# Substitutions in a minibinder against a bacterial sulfurtransferase

An isoleucine stood out at this site on a Gammaproteobacteria sulfurtransferase: a greasy helical side chain amid polar and basic neighbors. A 77-residue minibinder was varied against it, each candidate being compared with the parent sequence, meaning the best design so far. Every structure and binding outcome here came from computer prediction, not measurement.

Target sequence: MALQLDKNGYLNDLEDWDEDAARQLAQLESIQLTEEHWELIELVRRYHMEFDHVPAMRPLVKWVKKIAGPGKGNSIYLHKLFPVSPARQLARISGLPKPTKCL

Starting binder: MSIRDRVLEEMKRQIKENPEVAPYIEEILSDDTVIDFLEDLGIKESEYSKEELKEMKESILKDILPYIEELEKEAAQ

Computed backbone of the complex, before any changes:
């Protein structure tokens, strides 16, 4: 199933996202999704559904710490799973829109 | 053991357990990781000024870079 991406690697239509799309997006980033990755994907998609924007790094860390605990809510853990740029990589892989400055 | 030393030791432990993060240590510190570990110790971010937090980050970076180099040398042997 071919993904339709914009020039920045985000899905053109967010409704096209499913678990297979997530795996394909992760593969483009050289990331193999594990249960730990899926936990963060679900948390960030929940954040987006609740707050209607994509969290930057600091709010993302606080959200993960609140839900999954301090052992996972820190920058080292996030960089372990999404090495280059956790907030942006997680957003692209989770099928979320590009972060905006409005919020 | 000082608060700064406790944060440093915890960061060393996590880097040792997750060596793949070592190339990103400066980005990790710029993400205010020190604040995360202070909170884990029950210390509020508001107990430190912005300047004090910056100094703590710089102090930790100064010690953690040689530690990472030591870990990389041991892994290469």
């Amino acid at each position: 199933m071919a993904l339709q991406l914009d020039k920045n690697g985000y899905l053109n239509d967010l409704e096209d996202w499913d678990e297979d799309a997530a795996r394909q997006l992760a593969q483009l980033e050289s990331i193999q999704l594990t249960e730990e990755h899926w936990e963060l994907i679900e948390l960030v998609r929940r954040y987006h559904m609740e707050f209607d924007h994509v969290p930057a790094m600091r709010p993302l860390v606080k959200w993960v710490k609140k839900i999954a605990g301090p052992g996972k809510g820190n920058s080292i853990y996030l960089h372990k799973l999404f090495p280059v740029s956790p907030a942006r990589q997680l957003a692209r892989i989770s099928g979320l829109p590009k972060p905006t400055k409005c919020l | 053991m000082s608060i700064r030393d406790r944060v440093l030791e915890e960061m060393k432990r996590q880097i040792k357990e997750n060596p793949e993060v070592a190339p990103y240590i400066e980005e990790i510190l710029s993400d205010d990781t020190v604040i995360d570990f202070l909170e884990d110790l029950g210390i509020k971010e508001s107990e430190y000024s912005k300047e004090e937090l910056k100094e703590m980050k710089e102090s930790i970076l100064k010690d953690i870079l040689p530690y990472i180099e030591e870990l990389e040398k041991e892994a290469a042997q």

That isoleucine, target I76, was surrounded by binder M11, Q14, V21, I28 and F37. Along the binder's second helix, D36, E39 and D40 formed salt bridges with target K65.

## D to P at position 36

With proline here, the binder was predicted to hold the target far less firmly. D36 had bridged to target R58 and K65, and the variant could not be placed reliably. Proline removes the charge and a backbone NH, so it may have cost both the salt bridges and helix regularity.

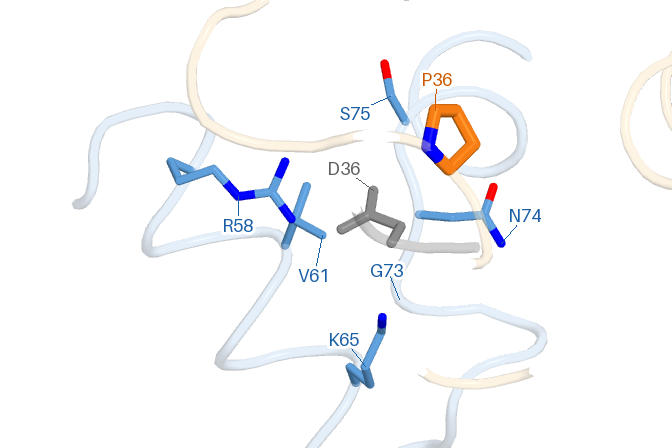
D to P at position 36, overlaid on the parent's pose near target R58 and K65, with the old side chain gray, the new one orange and target residues blue. In every panel, a dashed line is a polar contact in that particular model; a bond that most other predictions lack is treated as absent in the text.

## Q to W at position 14

The tryptophan variant's modelled grip was much looser. Q14, in the first helix, had rested against target I76, whereas W14 left the binder's position uncertain. Perhaps the large ring did not fit there.

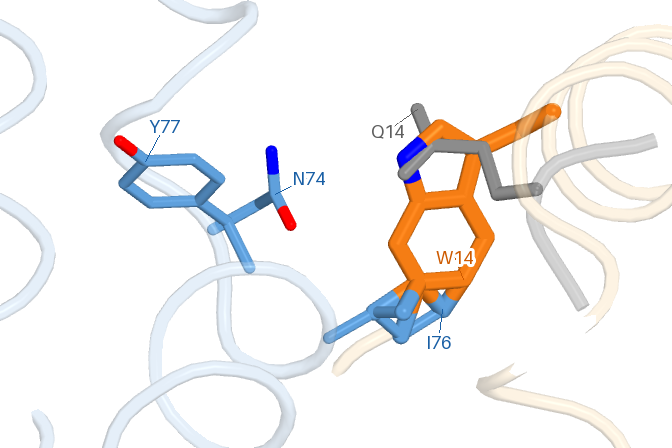
Q to W at position 14, with target N74, I76 and Y77.

## D to K at position 36

Judged against the parent sequence, lysine sharply diminished predicted binding. No dependable arrangement emerged. A positive charge replacing the partner of target R58 and K65 plausibly turned attraction into repulsion.

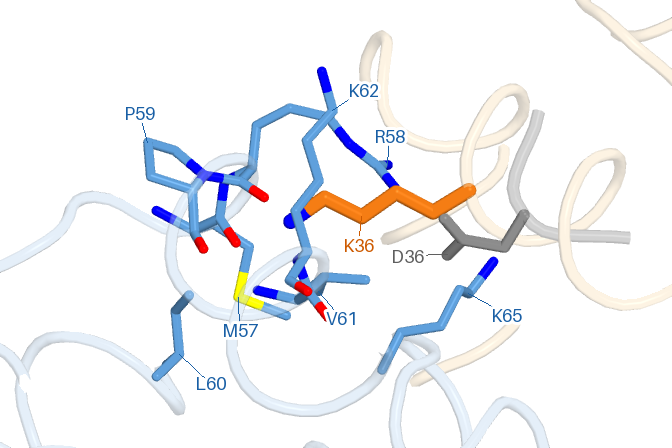
D to K at position 36, overlaid on the parent's pose near target R58, K62 and K65.

## T to L at position 33

With leucine here, binding would probably be compromised. T33, in the second helix, had only grazed target S75, yet the variant had no convincing placement. A small polar side chain may suit that serine better than a larger hydrocarbon.

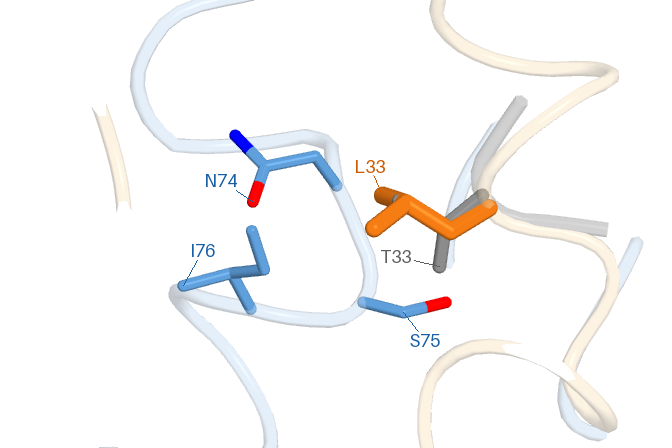
T to L at position 33, with target N74, S75 and I76.

## D to E at position 36, E to D at position 39, I to V at position 43

The computed effect of these three substitutions was about null. E36 traded the bridges to target R58 and K65 for contact with V61, N74 and S75, hydrogen bonding to the serine's side chain and backbone. D39 lost the K65 bridge and merely brushed R58 and K62, while loop position 43 stayed off the target.

Binder V21 and E27 also lost target H79, and binder I28 lost I76. Gains and losses may have cancelled.

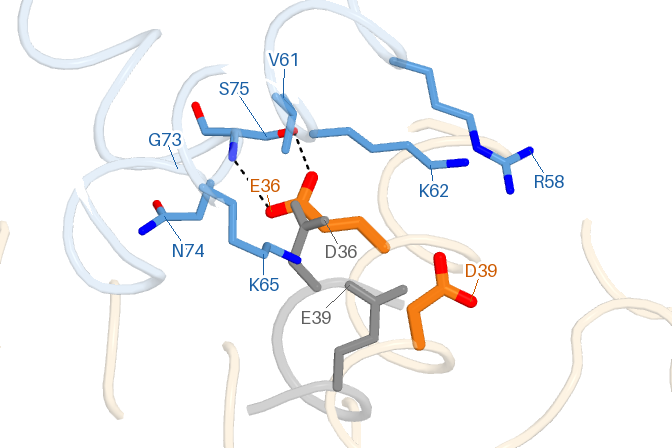
D to E at position 36 and E to D at position 39, with target R58, V61, K62, K65, N74 and S75.

## D to F at position 31, T to F at position 33, F to N at position 37

With this trio, the modelled binder held on far less firmly. D31 had touched target M57 and hydrogen bonded to S75 and H79, T33 had skimmed S75, and F37 had covered I76. The new complex was too uncertain to read. Swapping polar and aromatic character may have mismatched these surfaces, though no single substitution could be blamed.

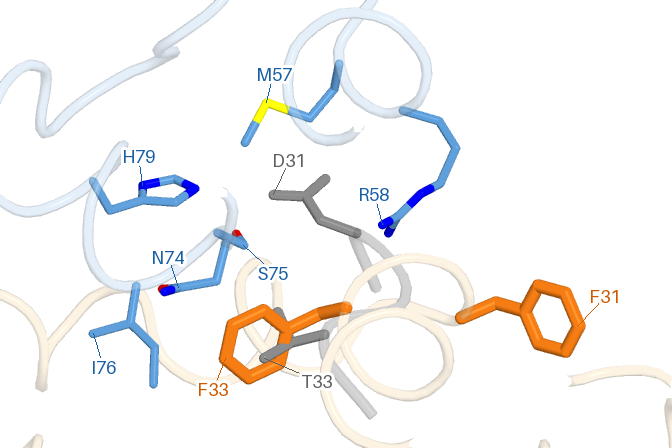
D to F at position 31 and T to F at position 33, overlaid on the parent's pose near target M57, S75 and H79.

## Y to W at position 24, I to H at position 28, D to Y at position 36

This variant's predicted grip was much looser. Loop residues Y24 and I28 had lain against target P83 and against I76 and H79, respectively, and no trustworthy placement remained. Losing the acid at 36 fitted the earlier results there, but the loop substitutions could also have contributed.

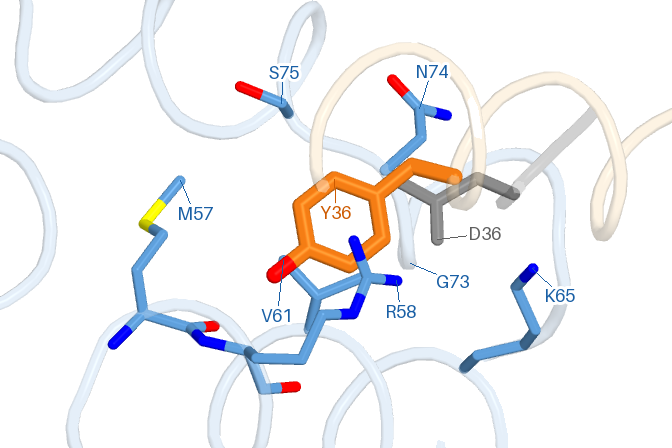
D to Y at position 36, overlaid on the parent's pose near target R58, V61 and K65.

## M to I at position 11, D to E at position 36, E to D at position 39

Against the parent sequence, this combination improved predicted binding, and it became the new parent. I11 kept methionine's contact with target I76. E36 again reached V61 and N74 and hydrogen bonded to S75, while D39 took its salt bridge from K65 to K62. Binder N18 gained a hydrogen bond to target K80, although V21 and E27 lost H79 and Y24 lost P83.

The same acid swaps had been neutral alongside V43, so their context evidently mattered. Branched I11 may have fitted I76 better, but it was never tried alone.

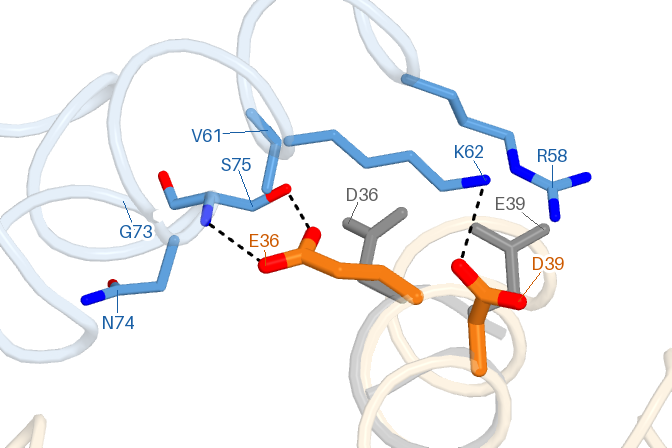
D to E at position 36 and E to D at position 39, with the old binder overlaid on the new pose near target V61, K62, N74 and S75.

## E to Q at position 36

With glutamine here, binding would probably suffer. Q36 kept target V61 and the hydrogen bond to the S75 backbone, but lost N74 and the bond to the serine side chain. Binder T33 settled against S75 without making up the difference. Since the two side chains are similar in length, the carboxylate itself seemed important.

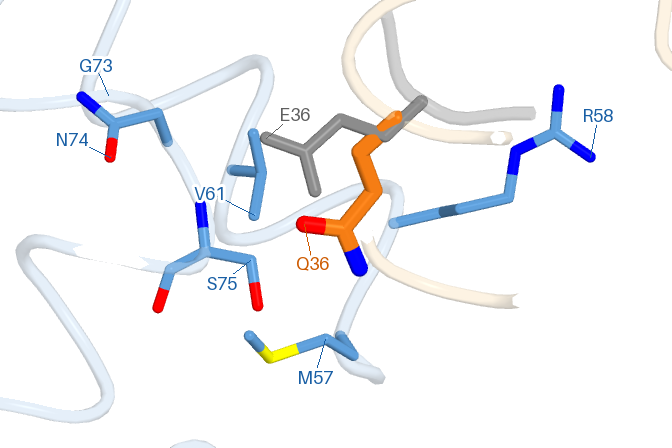
E to Q at position 36, with target V61, N74 and S75.

## I to K at position 28

Lysine's computed effect was essentially null, and the parent sequence stayed. I28 had touched target I76 and H79. K28 kept H79, gave up I76 and hydrogen bonded to the backbone of P83, apparently an even trade.

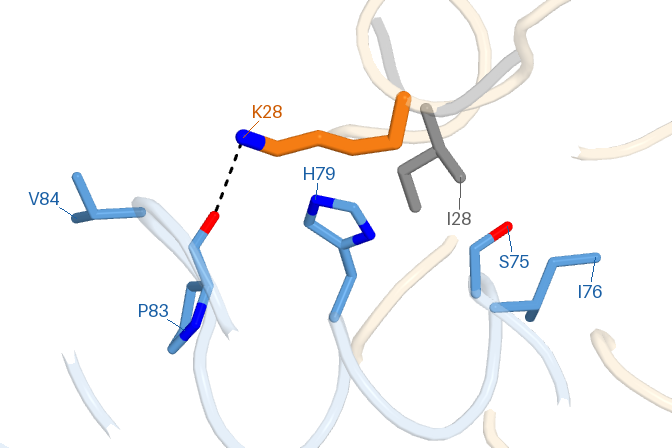
I to K at position 28, with target I76, H79 and P83.

## E to D at position 36

With aspartate restored, the binder was predicted to hold the target less firmly. The hydrogen bonds to target S75 vanished, leaving only glancing contact with R58, V61 and S75, while binder I35 moved against R58. The charge was unchanged, so in this background glutamate's extra methylene probably supplied necessary reach.

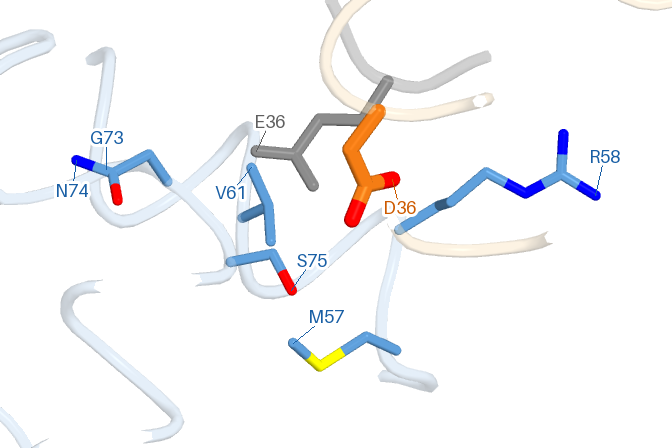
E to D at position 36, with target R58, V61 and S75.

## Q to E at position 14

The glutamate variant's modelled grip was looser. In the current parent, Q14 touched target I76 and N74 and hydrogen bonded to the latter, but E14 retained only I76. Together with the tryptophan result, this suggested a preference for a slim, neutral amide.

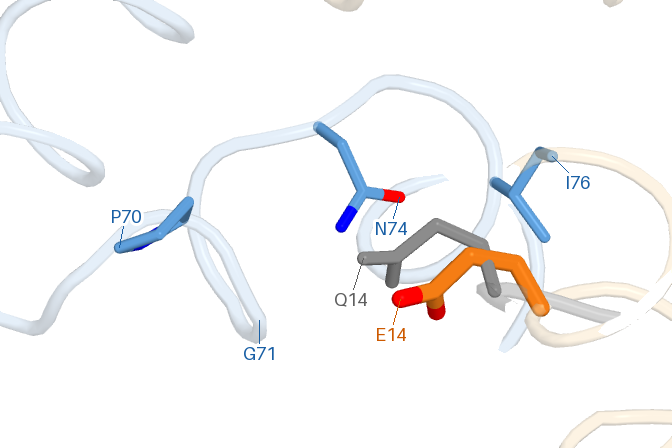
Q to E at position 14, with target N74 and I76.

## E to K at position 20

Compared with the parent sequence, lysine greatly diminished predicted binding. Loop residue E20 had lain against target K80, whereas K20 made no lasting contact. Although no salt bridge had been seen, an acid was probably a better neighbor for K80 than another lysine.

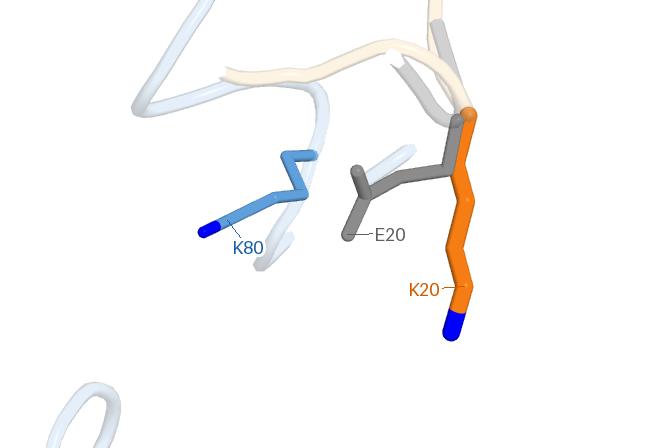
E to K at position 20, with target K80.

## E to Y at position 20

With tyrosine here, binding would probably be severely compromised. The arrangement that had put E20 beside target K80 could no longer be established. Since tyrosine is uncharged, repulsion could not explain both results, and losing the acid seemed the likelier common cause.

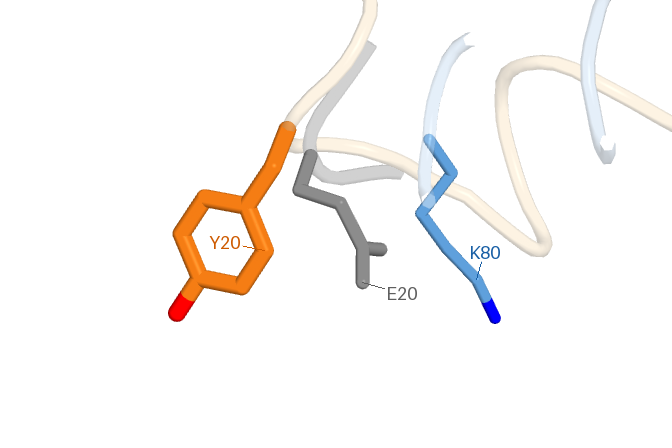
E to Y at position 20, with target K80.

## V to I at position 21, I to L at position 28, I to L at position 35

The computed effect of this set was strongly unfavorable. I21 kept target I76 but lost K80, L28 preserved both I76 and H79, and L35 pressed more closely against R58. Binder Y24 regained target P83, and binder D39 bridged to R58. These contacts did not explain so large a drop, nor single out a substitution.

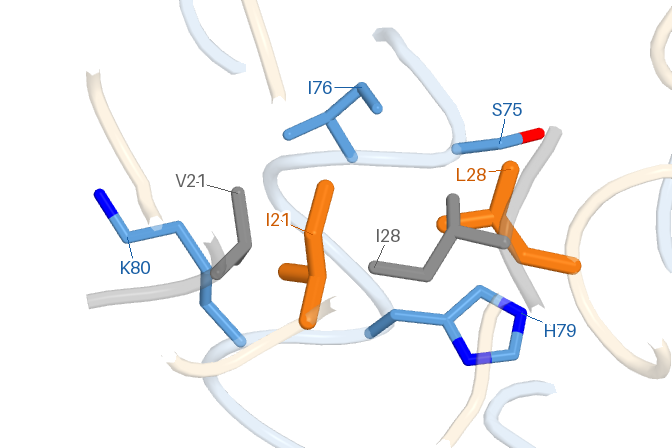
V to I at position 21 and I to L at position 28, with target I76, H79 and K80.

## E to R at position 26

With arginine here, the binder was predicted to hold the target more firmly, and the substitution was carried forward. Neither residue at this loop position touched the target consistently, so contacts offered no explanation. An effect on the acid-rich binder's own loop was one possibility.

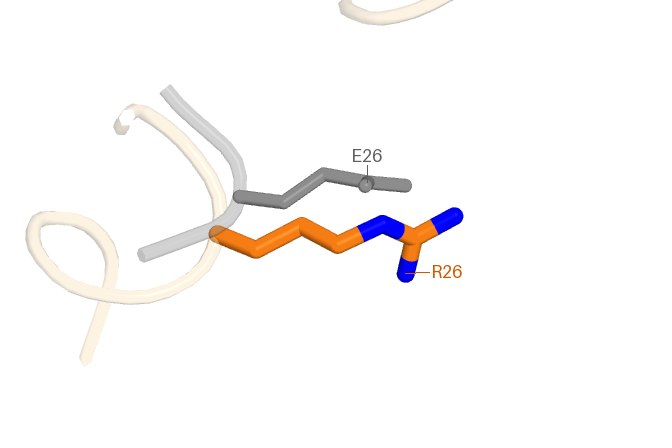
E to R at position 26, with no target residue close enough to draw.

## E to L at position 10

The leucine variant's modelled grip was tighter, and it became the parent sequence. Neither E10 nor L10 engaged the target. Binder Q14 registered closer contact with target N74, though it had shown that contact before. Leucine favors helices and may have steadied the first one.

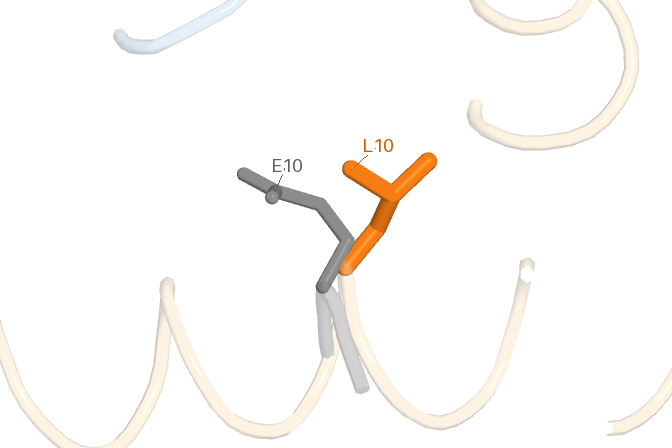
E to L at position 10, with no target residue close enough to draw.

## What the predictions favored

The best design combined L10, I11, R26, E36 and D39. It was predicted to bind far better than the starting sequence, with a confidently modelled interface.

Best binder: MSIRDRVLELIKRQIKENPEVAPYIREILSDDTVIEFLDDLGIKESEYSKEELKEMKESILKDILPYIEELEKEAAQ

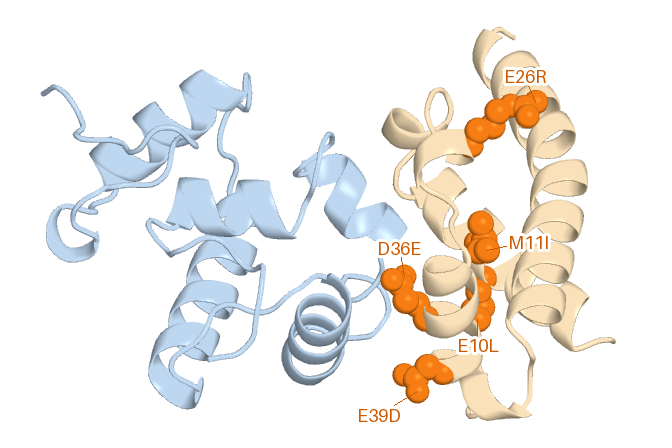
The whole final complex, with the target pale blue, the binder pale orange and side chains differing from the start as orange spheres.

The predictions favored a mostly hydrophobic collar around target I76, formed by binder I11, V21, I28 and F37, with lysine tolerated at 28. Beside it, target N74 and S75 suited precise polar partners: a neutral amide at binder position 14, a small hydroxyl at 33 and a glutamate, for both reach and charge, at 36.

The target's basic residues were matched mainly by acids. In the best design, binder D39 and D40 bridged to K65, E45 bridged to R58, and E20 lay against K80, which also hydrogen bonded to binder N18. Away from the interface, L10 and R26 helped for uncertain reasons.

The predictions argued against proline or lysine at 36, shortening or neutralizing that glutamate, tryptophan or glutamate at 14, leucine at 33, and lysine or tyrosine at 20. Even conservative hydrophobic substitutions fared badly when combined at 21, 28 and 35.